# Antibody design against an AtuA-like ferredoxin-fold domain

The target is an AtuA-like ferredoxin-fold domain-containing protein from Actinomycetota.

Target sequence: MRKPLGTIAGARSGDKGGDANLGVWVRTPEQYEWLERTLTVEKLKELLPEAAEVTRYELKNLRALNFVLHGLLGEGVASSTRFDPQAKALGEWVRSREIDIPEALL

Starting antibody Fv, with its heavy chain (HC) and light chain (LC) each numbered sequentially: VH: EVQLVESGAEVKKPGSSVKVSCMASGGTTGSINISWVRQAPGQGLEWMGGIDAKDGDTNYAQKFQGRVTITADASTSTVYMELSSLRSEDTAVYYCARELDFFLPGGYLIILDVWGQGTTVTVSS VL: QSALTQPASLSGSPGQSITISCSGSSSESGFFNIISWYQQHPGKAPKLIIYDVDTRPSGVSDRLSGSKSGTTASLTISGLQAEDEADYYCSSSESNYGLVFGGGTKLTVL

Predicted structure:
Amino acid sequence: MRKPLGTIAGARSGDKGGDANLGVWVRTPEQYEWLERTLTVEKLKELLPEAAEVTRYELKNLRALNFVLHGLLGEGVASSTRFDPQAKALGEWVRSREIDIPEALL
Amino acid sequence: EVQLVESGAEVKKPGSSVKVSCMASGGTTGSINISWVRQAPGQGLEWMGGIDAKDGDTNYAQKFQGRVTITADASTSTVYMELSSLRSEDTAVYYCARELDFFLPGGYLIILDVWGQGTTVTVSS
Amino acid sequence: QSALTQPASLSGSPGQSITISCSGSSSESGFFNIISWYQQHPGKAPKLIIYDVDTRPSGVSDRLSGSKSGTTASLTISGLQAEDEADYYCSSSESNYGLVFGGGTKLTVL
């Protein structure tokens, strides 16, 4: 079903050093298996084309994925005009993206 | 591949200060998040503090609060750790290490994935 | 408490399995109880070998494995070899940003 990712996923983002960091997590192991398979680096780059260099870390014991967006975020995404927007804007933006979520996970 | 290179060994008198540098090379330029970890002879690892080199935000372990100052020069990809009011107990190897911080509900998971070679600081009269 | 307790030393023979424990406070919960492990050979800097309890970085031998039960994390080294002789530190993140290391375990082979 087409639903916002935030229907089942939390996200948090921020700027640590010259990189942007994005954490995405879910509540159940079944949701994590789907998340790990679905939210690839390639999928994230489709959703955020300015993310040229991205590394994904799998934190399966926390049912979380963490992405490091190398270097680009400080230059391209810094054009956002909201106060402290990189710490909040990326996480909330990712949660708002519509994606096909299996009904069993809803 | 990122490498961290620290400044050379130091011999200091009690009551003085030491400033150790940590320069990043290869792969990453500009901003790096760095922790400082020390190890006294025959002892374990002890986290001292860390810095976000882009904006200079620091966090210090309570034990070192007031004596340690960590600063960064992003133009040279170099981080500095200064420890003041040195005592003989401050004789140790001082490591810099790159922080990789994972954002999670209500906090962080911090890992140290790249380490400098260590700087020996000897405090003796 | 945020202290992490490890045995000071352990020994094993080549080919055996050895397990190093890391015990935290019973009051810890959530992701702040997620343990990383570092290996340090004599005269060298530490090296990250395990994070998120049981995840190996690229290039770390599959003879090294991690686990956790309750407030105790474990590092297991199977097929013990001479190069496994090192100091091993567990580590956890603190809730208010920071790292805690265990006291370290000196592993002797033979």
């Amino acid at each position: 079903m087409r639903k916002p990712l935030g229907t089942i996923a939390g996200a948090r983002s921020g700027d640590k050093g010259g990189d942007a960091n994005l954490g995405v997590w879910v509540r159940t192991p079944e949701q994590y298996e789907w998340l790990e398979r679905t939210l690839t680096v390639e999928k994230l780059k489709e959703l955020l084309p300015e993310a040229a260099e991205v590394t994904r870390y799998e934190l399966k014991n926390l049912r979380a994925l963490n992405f490091v967006l190398h270097g680009l975020l400080g230059e391209g995404v810094a054009s956002s005009t909201r106060f402290d927007p990189q710490a909040k804007a990326l996480g909330e933006w990712v949660r708002s993206r519509e994606i096909d979520i299996p009904e069993a996970l809803l | 591949e990122v490498q961290l290179v620290e400044s050379g060994a130091e011999v200091k008198k009690p009551g003085s200060s030491v400033k150790v540098s940590c320069m990043a090379s290869g792969g990453t330029t500009g901003s790096i998040n760095i922790s400082w970890v020390r190890q006294a002879p025959g002892q374990g690892l002890e986290w001292m503090g860390g810095i976000d080199a882009k904006d200079g935000d620091t966090n210090y372990a309570q034990k070192f609060q007031g004596r340690v100052t960590i600063t960064a020069d992003a133009s040279t990809s170099t981080v500095y750790m200064e420890l003041s009011s040195l005592r003989s107990e401050d004789t140790a190897v001082y490591y810099c290490a790159r922080e990789l911080d994972f954002f999670l509900p209500g906090g962080y998971l911090i890992i140290l994935d790249v380490w400098g070679q260590g700087t020996t600081v000897t405090v003796s009269s | 408490q945020s202290a992490l307790t490890q045995p000071a030393s352990l020994s094993g023979s080549p080919g055996q399995s050895i397990t190093i424990s890391c015990s935290g406070s019973s009051s810890e919960s959530g992701f702040f109880n997620i343990i990383s492990w570092y290996q340090q050979h004599p005269g060298k800097a530490p090296k990250l070998i395990i994070y998120d309890v049981d995840t190996r970085p690229s290039g770390v031998s599959d003879r090294l494995s991690g686990s956790k039960s309750g407030t105790t994390a474990s590092l297991t080294i199977s097929g013990l070899q001479a190069e496994d002789e090192a100091d091993y530190y567990c580590s956890s993140s603190e809730s208010n940003y920071g790292l805690v290391f265990g006291g370290g375990t000196k592993l002797t082979v033979l």

All structures and changes in binding described here are predictions, not measurements.

## Step 1: HC F103W + HC Y108H

In CDR-H3, HC Phe103 packs against target Arg12, Ser13, Gly14, Lys16 and Asn21, and its backbone hydrogen-bonds to Asn66. HC Tyr108 only grazes target Arg12. Once both mutations are made, the predicted interaction is preserved, and the starting design remains our baseline.

HC Trp103 keeps these contacts except the one with Lys16, and HC His108 still grazes Arg12. LC Val53 also meets target Asn61. The site appears to admit a larger ring.

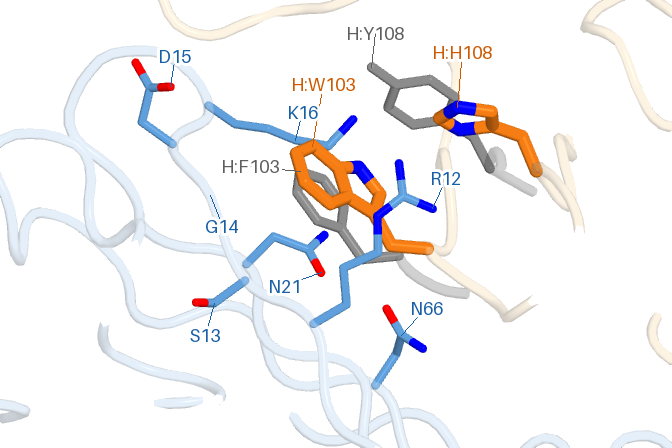
HC F103W + HC Y108H near target Arg12, Gly14, Asn21 and Asn66, with old side chains gray, new ones orange and target residues blue. Only one of the repeated predictions is pictured each time, with dashes for its possible hydrogen bonds; a bond that most other predictions lack is treated as absent in the text.

## Step 2: LC F31Y

LC Phe31, in CDR-L1, rests on Leu62 in a target loop. Set against the baseline, the F31Y variant is indistinguishable in predicted binding and is not kept.

LC Tyr31 makes no persistent target contact, which suggests that the original one contributes little.

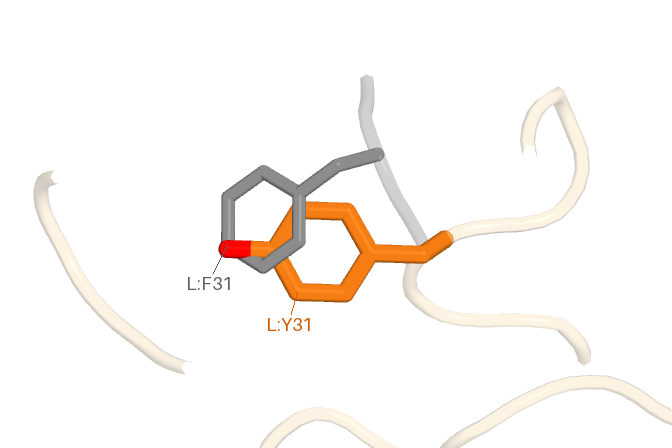
LC F31Y, with the old binder overlaid on the new pose and no target residue near enough to draw.

## Step 3: HC L100F + HC F102H

Both positions face target strand residues from CDR-H3: HC Leu100 touches Tyr57, while HC Phe102 lies against Tyr57, Leu59 and Asn66. In our computational screen, the pair is predicted to weaken binding greatly, and it is rejected.

The variant has no reliable pose. Crowding at 100 or a more polar ring at 102 could be responsible, and this step cannot separate them.

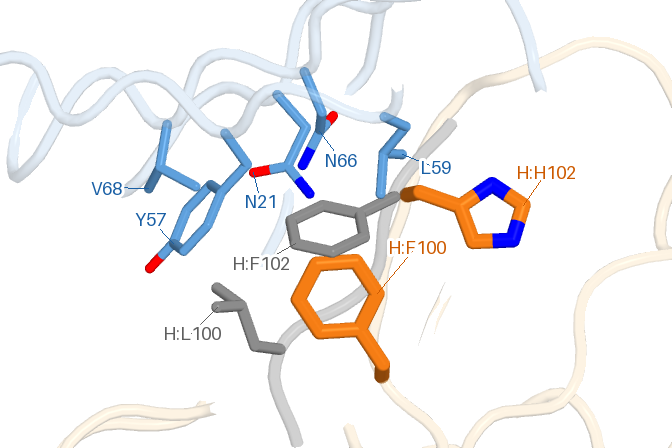
HC L100F + HC F102H near target Tyr57, Leu59 and Asn66.

## Step 4: HC N33A

HC Asn33, in CDR-H1, packs against target Lys16 and hydrogen-bonds to the backbone of Gly17, both in a loop. With alanine in its place, the modelled interaction is preserved, and the baseline stands.

HC Ala33 cannot make that bond and only brushes Lys16. However, HC Asp52 gains a salt bridge to Lys16 and LC Val53 touches target Asn61, which may compensate.

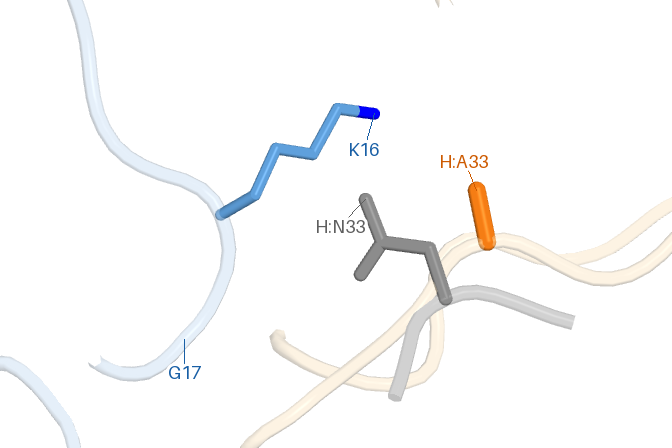
HC N33A beside target Lys16 and Gly17.

## Step 5: HC N33A + LC D54S

The removal of HC Asn33 from target Lys16 and Gly17 is now paired with a CDR-L2 mutation. LC Asp54 forms a salt bridge with target Lys60 and a hydrogen bond with Asn61. Compared with the baseline, the variant's predicted binding is indistinguishable, so neither mutation is adopted.

LC Ser54 keeps the hydrogen bond but loses the salt bridge. HC Ala33 again brushes Lys16, and HC Leu109 leaves target Leu59. The charge pair seems dispensable, perhaps because water competes for both partners.

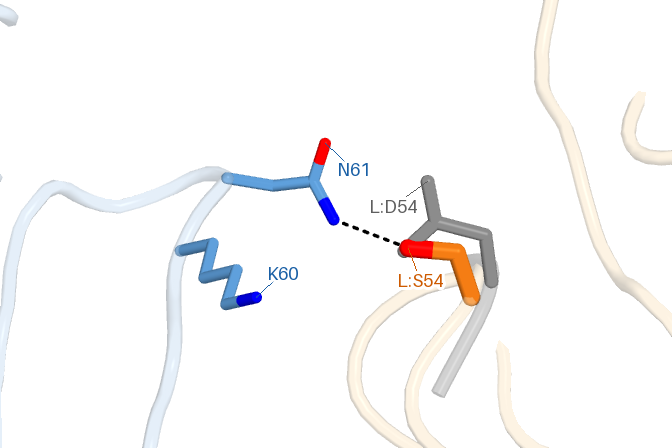
LC D54S beside target Lys60 and Asn61.

## Step 6: HC S31H + HC F103D

HC Ser31, in CDR-H1, skims target Gly17 and Gly18, while HC Phe103 covers the Arg12–Gly14 strand, Lys16 and Asn21. The screen predicts that these mutations leave binding about unchanged, and they are set aside.

The pose shifts. HC His31 packs on Gly17, and HC Asp103 makes a salt bridge and a backbone hydrogen bond to Arg12. Backbone bonds from HC Asp101 to Asn21, and from HC Leu104 and Gly107 to Arg12, disappear. Meanwhile HC Leu104 reaches target Trp25 and Ala64, and HC Ile111 reaches Tyr57. A similar outcome can thus come from a different arrangement.

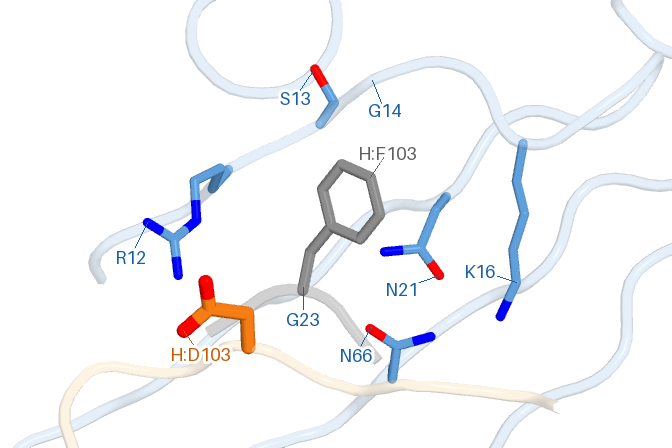
HC F103D near target Arg12, Ser13, Gly14, Asn21 and Asn66.

## Step 7: HC F102I

Here HC Phe102, which lies on target Tyr57, Leu59 and Asn66, is changed alone. Once F102I is made, the predicted interaction is severely undermined, and the baseline is retained.

No dependable pose emerges. Isoleucine is also hydrophobic, so this patch probably needs the reach and flat face of the phenyl ring.

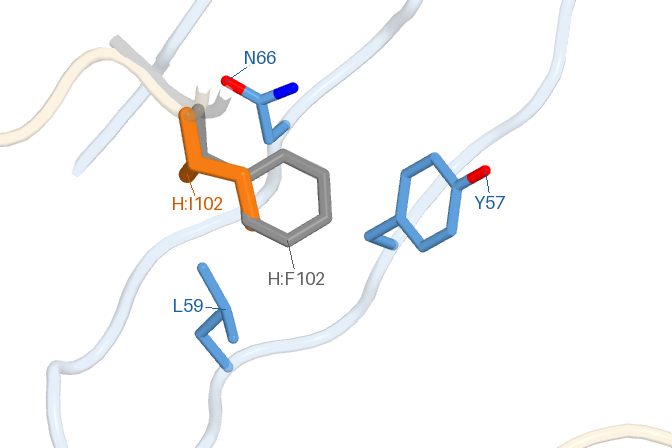
HC F102I with target Tyr57, Leu59 and Asn66.

## Step 8: HC D101M

HC Asp101, in CDR-H3, packs against target Lys16 and forms a salt bridge with it, while its backbone hydrogen-bonds to Asn21. Set against the baseline, D101M is superior in predicted binding and becomes the new baseline.

HC Met101 keeps the packing and the backbone bond without the salt bridge. Lysine has a long hydrocarbon stem, which methionine may cover without the cost of stripping water from a carboxylate.

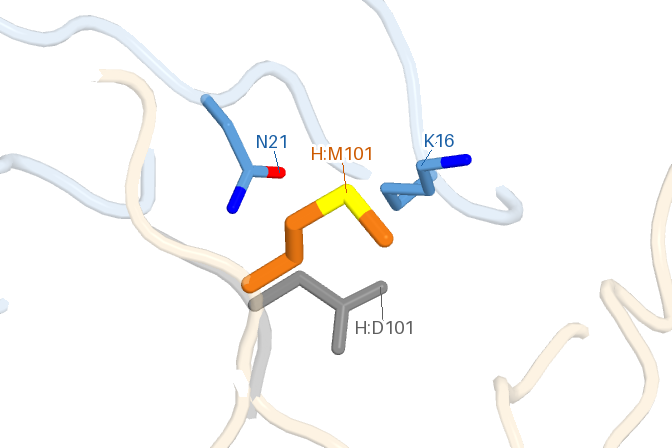
HC D101M beside target Lys16 and Asn21.

## Step 9: HC F102Q

We return to HC Phe102 and its patch of target Tyr57, Leu59 and Asn66. In the screen, F102Q is predicted to weaken binding sharply, and it is discarded.

HC Gln102 leaves the patch and only grazes target Asp15, Lys16 and Asn21, while HC Leu104 picks up Leu59. As with isoleucine, the likely problem is the missing phenyl ring, whose loss could also account for step 3.

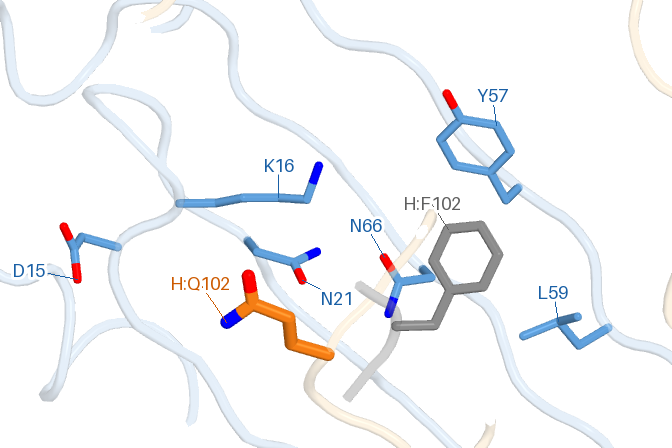
HC F102Q with target Asp15, Lys16, Asn21, Tyr57, Leu59 and Asn66.

## Step 10: HC N33A + HC D57T

In the current baseline, HC Asn33 packs against target Lys16, and HC Asp57 in CDR-H2 has no lasting target contact. Once both are mutated, the computed interaction is preserved, and neither mutation is carried forward.

HC Ala33 still touches Lys16, and HC Thr57 makes no stable contact. HC Thr28 gains a hydrogen bond to target Glu53, HC Ser31 a backbone bond to Gly18, and HC Glu99 packing on Lys16. LC Asp52 loses its packing on target Asn61, and LC Asp54 its salt bridge to Lys60. These shifts may cancel out.

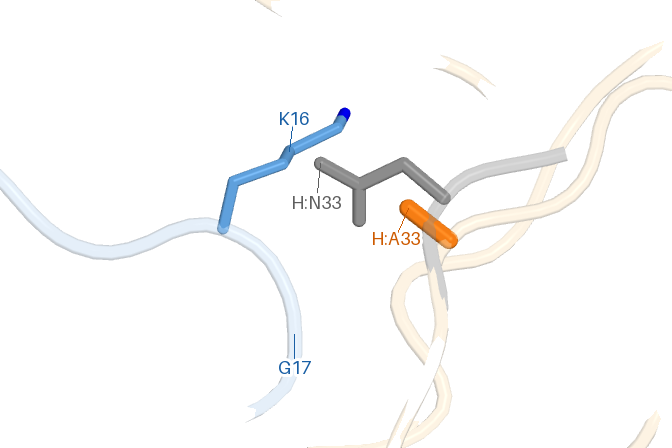
HC N33A beside target Lys16 and Gly17.

## Step 11: LC Y51F

LC Tyr51 is a framework residue lying against target Leu59. Compared with the baseline, Y51F is inferior in predicted binding and is dropped.

LC Phe51 still packs on Leu59. Only a hydroxyl is removed, and the contacts do not explain why it matters.

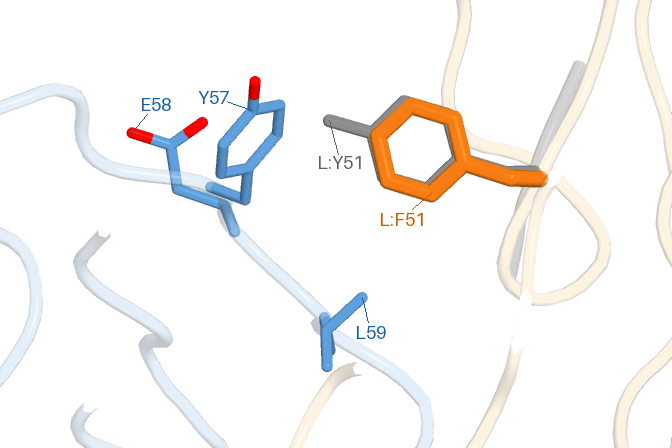
LC Y51F near target Tyr57, Glu58 and Leu59.

## Step 12: HC T29H

HC Thr29, in CDR-H1, touches target Glu75. The screen predicts that T29H leaves binding about the same, so threonine stays.

HC His29 only brushes target Gly71, suggesting a peripheral position whose contact is easily given up.

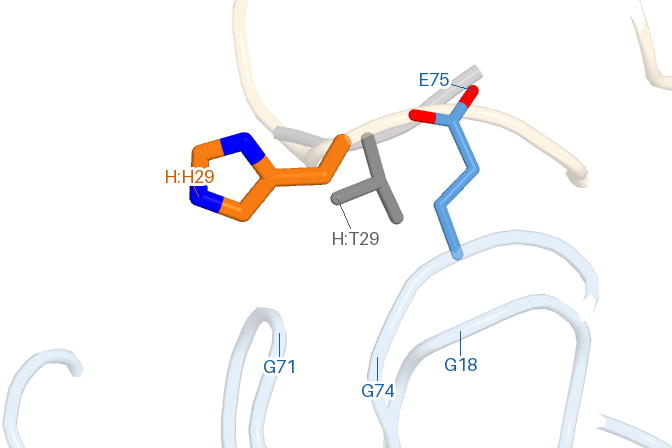
HC T29H near target Gly18, Gly71, Gly74 and Glu75.

## Step 13: HC F103Y

HC Phe103 now packs on target Arg12, Ser13, Gly14 and Asn21, with its backbone bonded to Asn66. Once F103Y is made, the predicted interaction is strengthened, and the mutation joins D101M in the baseline.

HC Tyr103 makes the same contacts, so they do not explain the gain. Plausibly, a hydroxyl suits this polar surface while the ring keeps its fit, a combination that neither tryptophan nor aspartate offers.

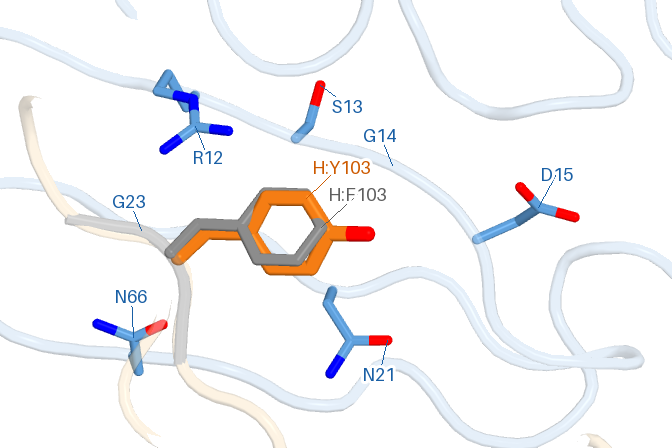
HC F103Y with target Arg12, Ser13, Gly14, Asn21 and Asn66.

## Step 14: HC I32Y + HC L100I

HC Ile32, in CDR-H1, has no consistent target contact, and HC Leu100 packs against target Tyr57. Set against the baseline, the variant is superior in predicted binding, and both mutations are carried forward.

HC Tyr32 grazes target Gly17, HC Ile100 stays on Tyr57, and LC Tyr51 now reaches Tyr57 too. Closer packing around that ring may help, but neither mutation is tested alone, so the credit belongs to the pair.

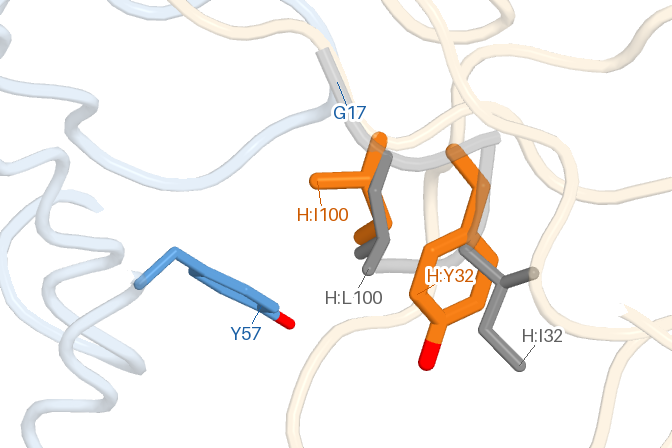
HC I32Y + HC L100I with target Gly17 and Tyr57.

## Step 15: HC L104I

HC Leu104, in CDR-H3, packs against target Leu62 and hydrogen-bonds through its backbone to Arg12. In the screen, L104I is predicted to weaken binding, and leucine is retained.

HC Ile104 still touches Leu62, but the backbone bond is gone. HC Gly107 and Tyr108 also lose their hydrogen bonds to Arg12, and Tyr108 its packing there. HC Met101 regains a backbone bond to target Asn21. Isoleucine branches next to the backbone, which may distort the loop that holds Arg12.

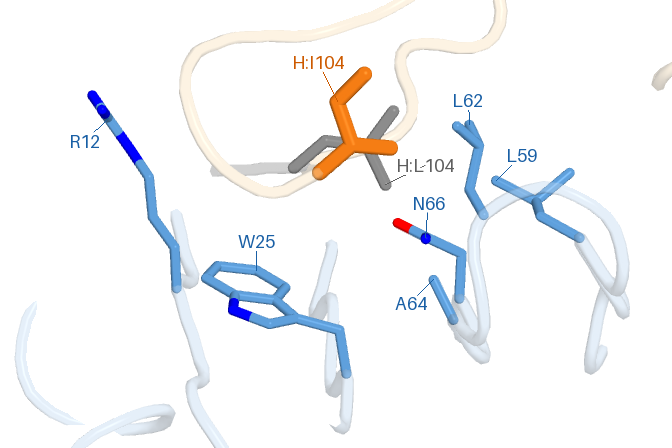
HC L104I near target Arg12, Trp25, Leu62 and Ala64.

## Step 16: HC K54Y

HC Lys54, in CDR-H2, forms a salt bridge with Asp15 in a target loop. Once K54Y is made, the modelled interaction is undermined, and the baseline stands.

HC Tyr54 spreads over target Asp15, Gly17, Gly18, Glu75, Gly76 and Val77. HC Thr29 and Ser31 gain packing on Gly18 and Gly17 respectively, and HC Met101 bonds to Asn21. The broader contact apparently fails to repay the loss of the charged partner for Asp15.

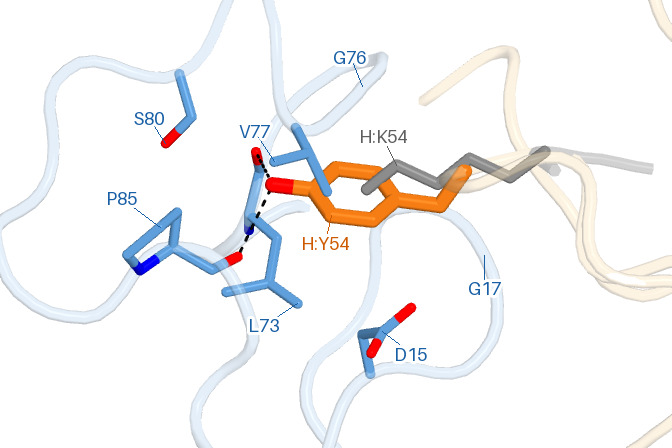
HC K54Y near target Asp15, Gly17, Gly76 and Val77.

## Step 17: HC T29Y

In this baseline, HC Thr29 only skims target Gly18 and Asp19. Set against it, T29Y is indistinguishable in predicted binding and is not adopted.

HC Tyr29 finds no stable target contact, again consistent with a peripheral position.

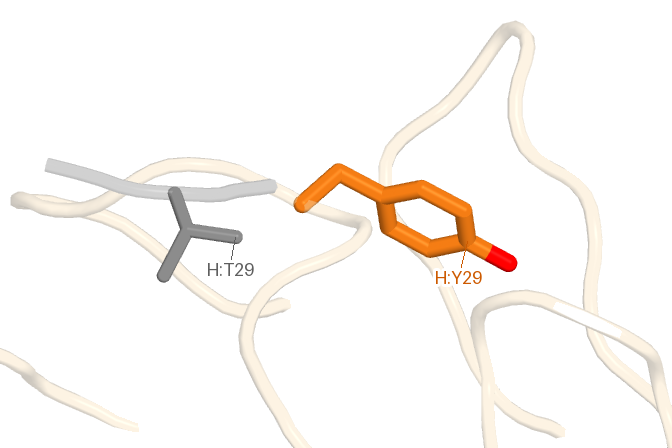
HC T29Y, with the old binder overlaid on the new pose and no target residue close enough to show.

## The resulting design

The best design is the baseline from step 14, carrying HC I32Y + HC L100I + HC D101M + HC F103Y with an unchanged LC. It is predicted to bind far better than the start, and its interface is modelled with confidence. In this model, HC Tyr103 also hydrogen-bonds to the backbone of target Lys16.

Final sequence: VH: EVQLVESGAEVKKPGSSVKVSCMASGGTTGSYNISWVRQAPGQGLEWMGGIDAKDGDTNYAQKFQGRVTITADASTSTVYMELSSLRSEDTAVYYCAREIMFYLPGGYLIILDVWGQGTTVTVSS VL: QSALTQPASLSGSPGQSITISCSGSSSESGFFNIISWYQQHPGKAPKLIIYDVDTRPSGVSDRLSGSKSGTTASLTISGLQAEDEADYYCSSSESNYGLVFGGGTKLTVL

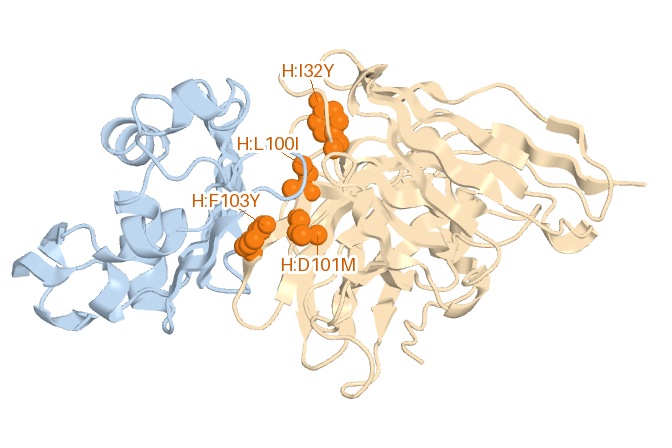
The whole final complex, with the target pale blue, the binder pale orange and the side chains that differ from the start as orange spheres.

## What this target wants from a binder

The predictions favor an interface built on CDR-H3. Phenylalanine at HC 102 covers target Tyr57, Leu59 and Asn66, and every variant lacking it fares far worse. Tyrosine is preferred at HC 103, over the Arg12–Gly14 strand, and methionine is preferred to aspartate at HC 101, against Lys16. Leucine at HC 104 touches Leu62 and appears to support the hydrogen bonds to Arg12. Isoleucine at HC 100, on Tyr57, is favored together with tyrosine at HC 32.

Around this core, the predictions favor lysine at HC 54 for target Asp15 and tyrosine at LC 51 for Tyr57 and Leu59. LC Asp52 hydrogen-bonds to the Lys60–Asn61 backbone, though its importance is untested. HC 29, HC 33, LC 31 and LC 54 tolerate the substitutions tried.

They argue against replacing the ring at HC 102, isoleucine at HC 104, removing the hydroxyl at LC 51, and trading the charge at HC 54 for aromatic bulk. Each salt bridge needs its own judgment: the one to target Asp15 appears worth keeping, while those to Lys16 and Lys60 appear expendable.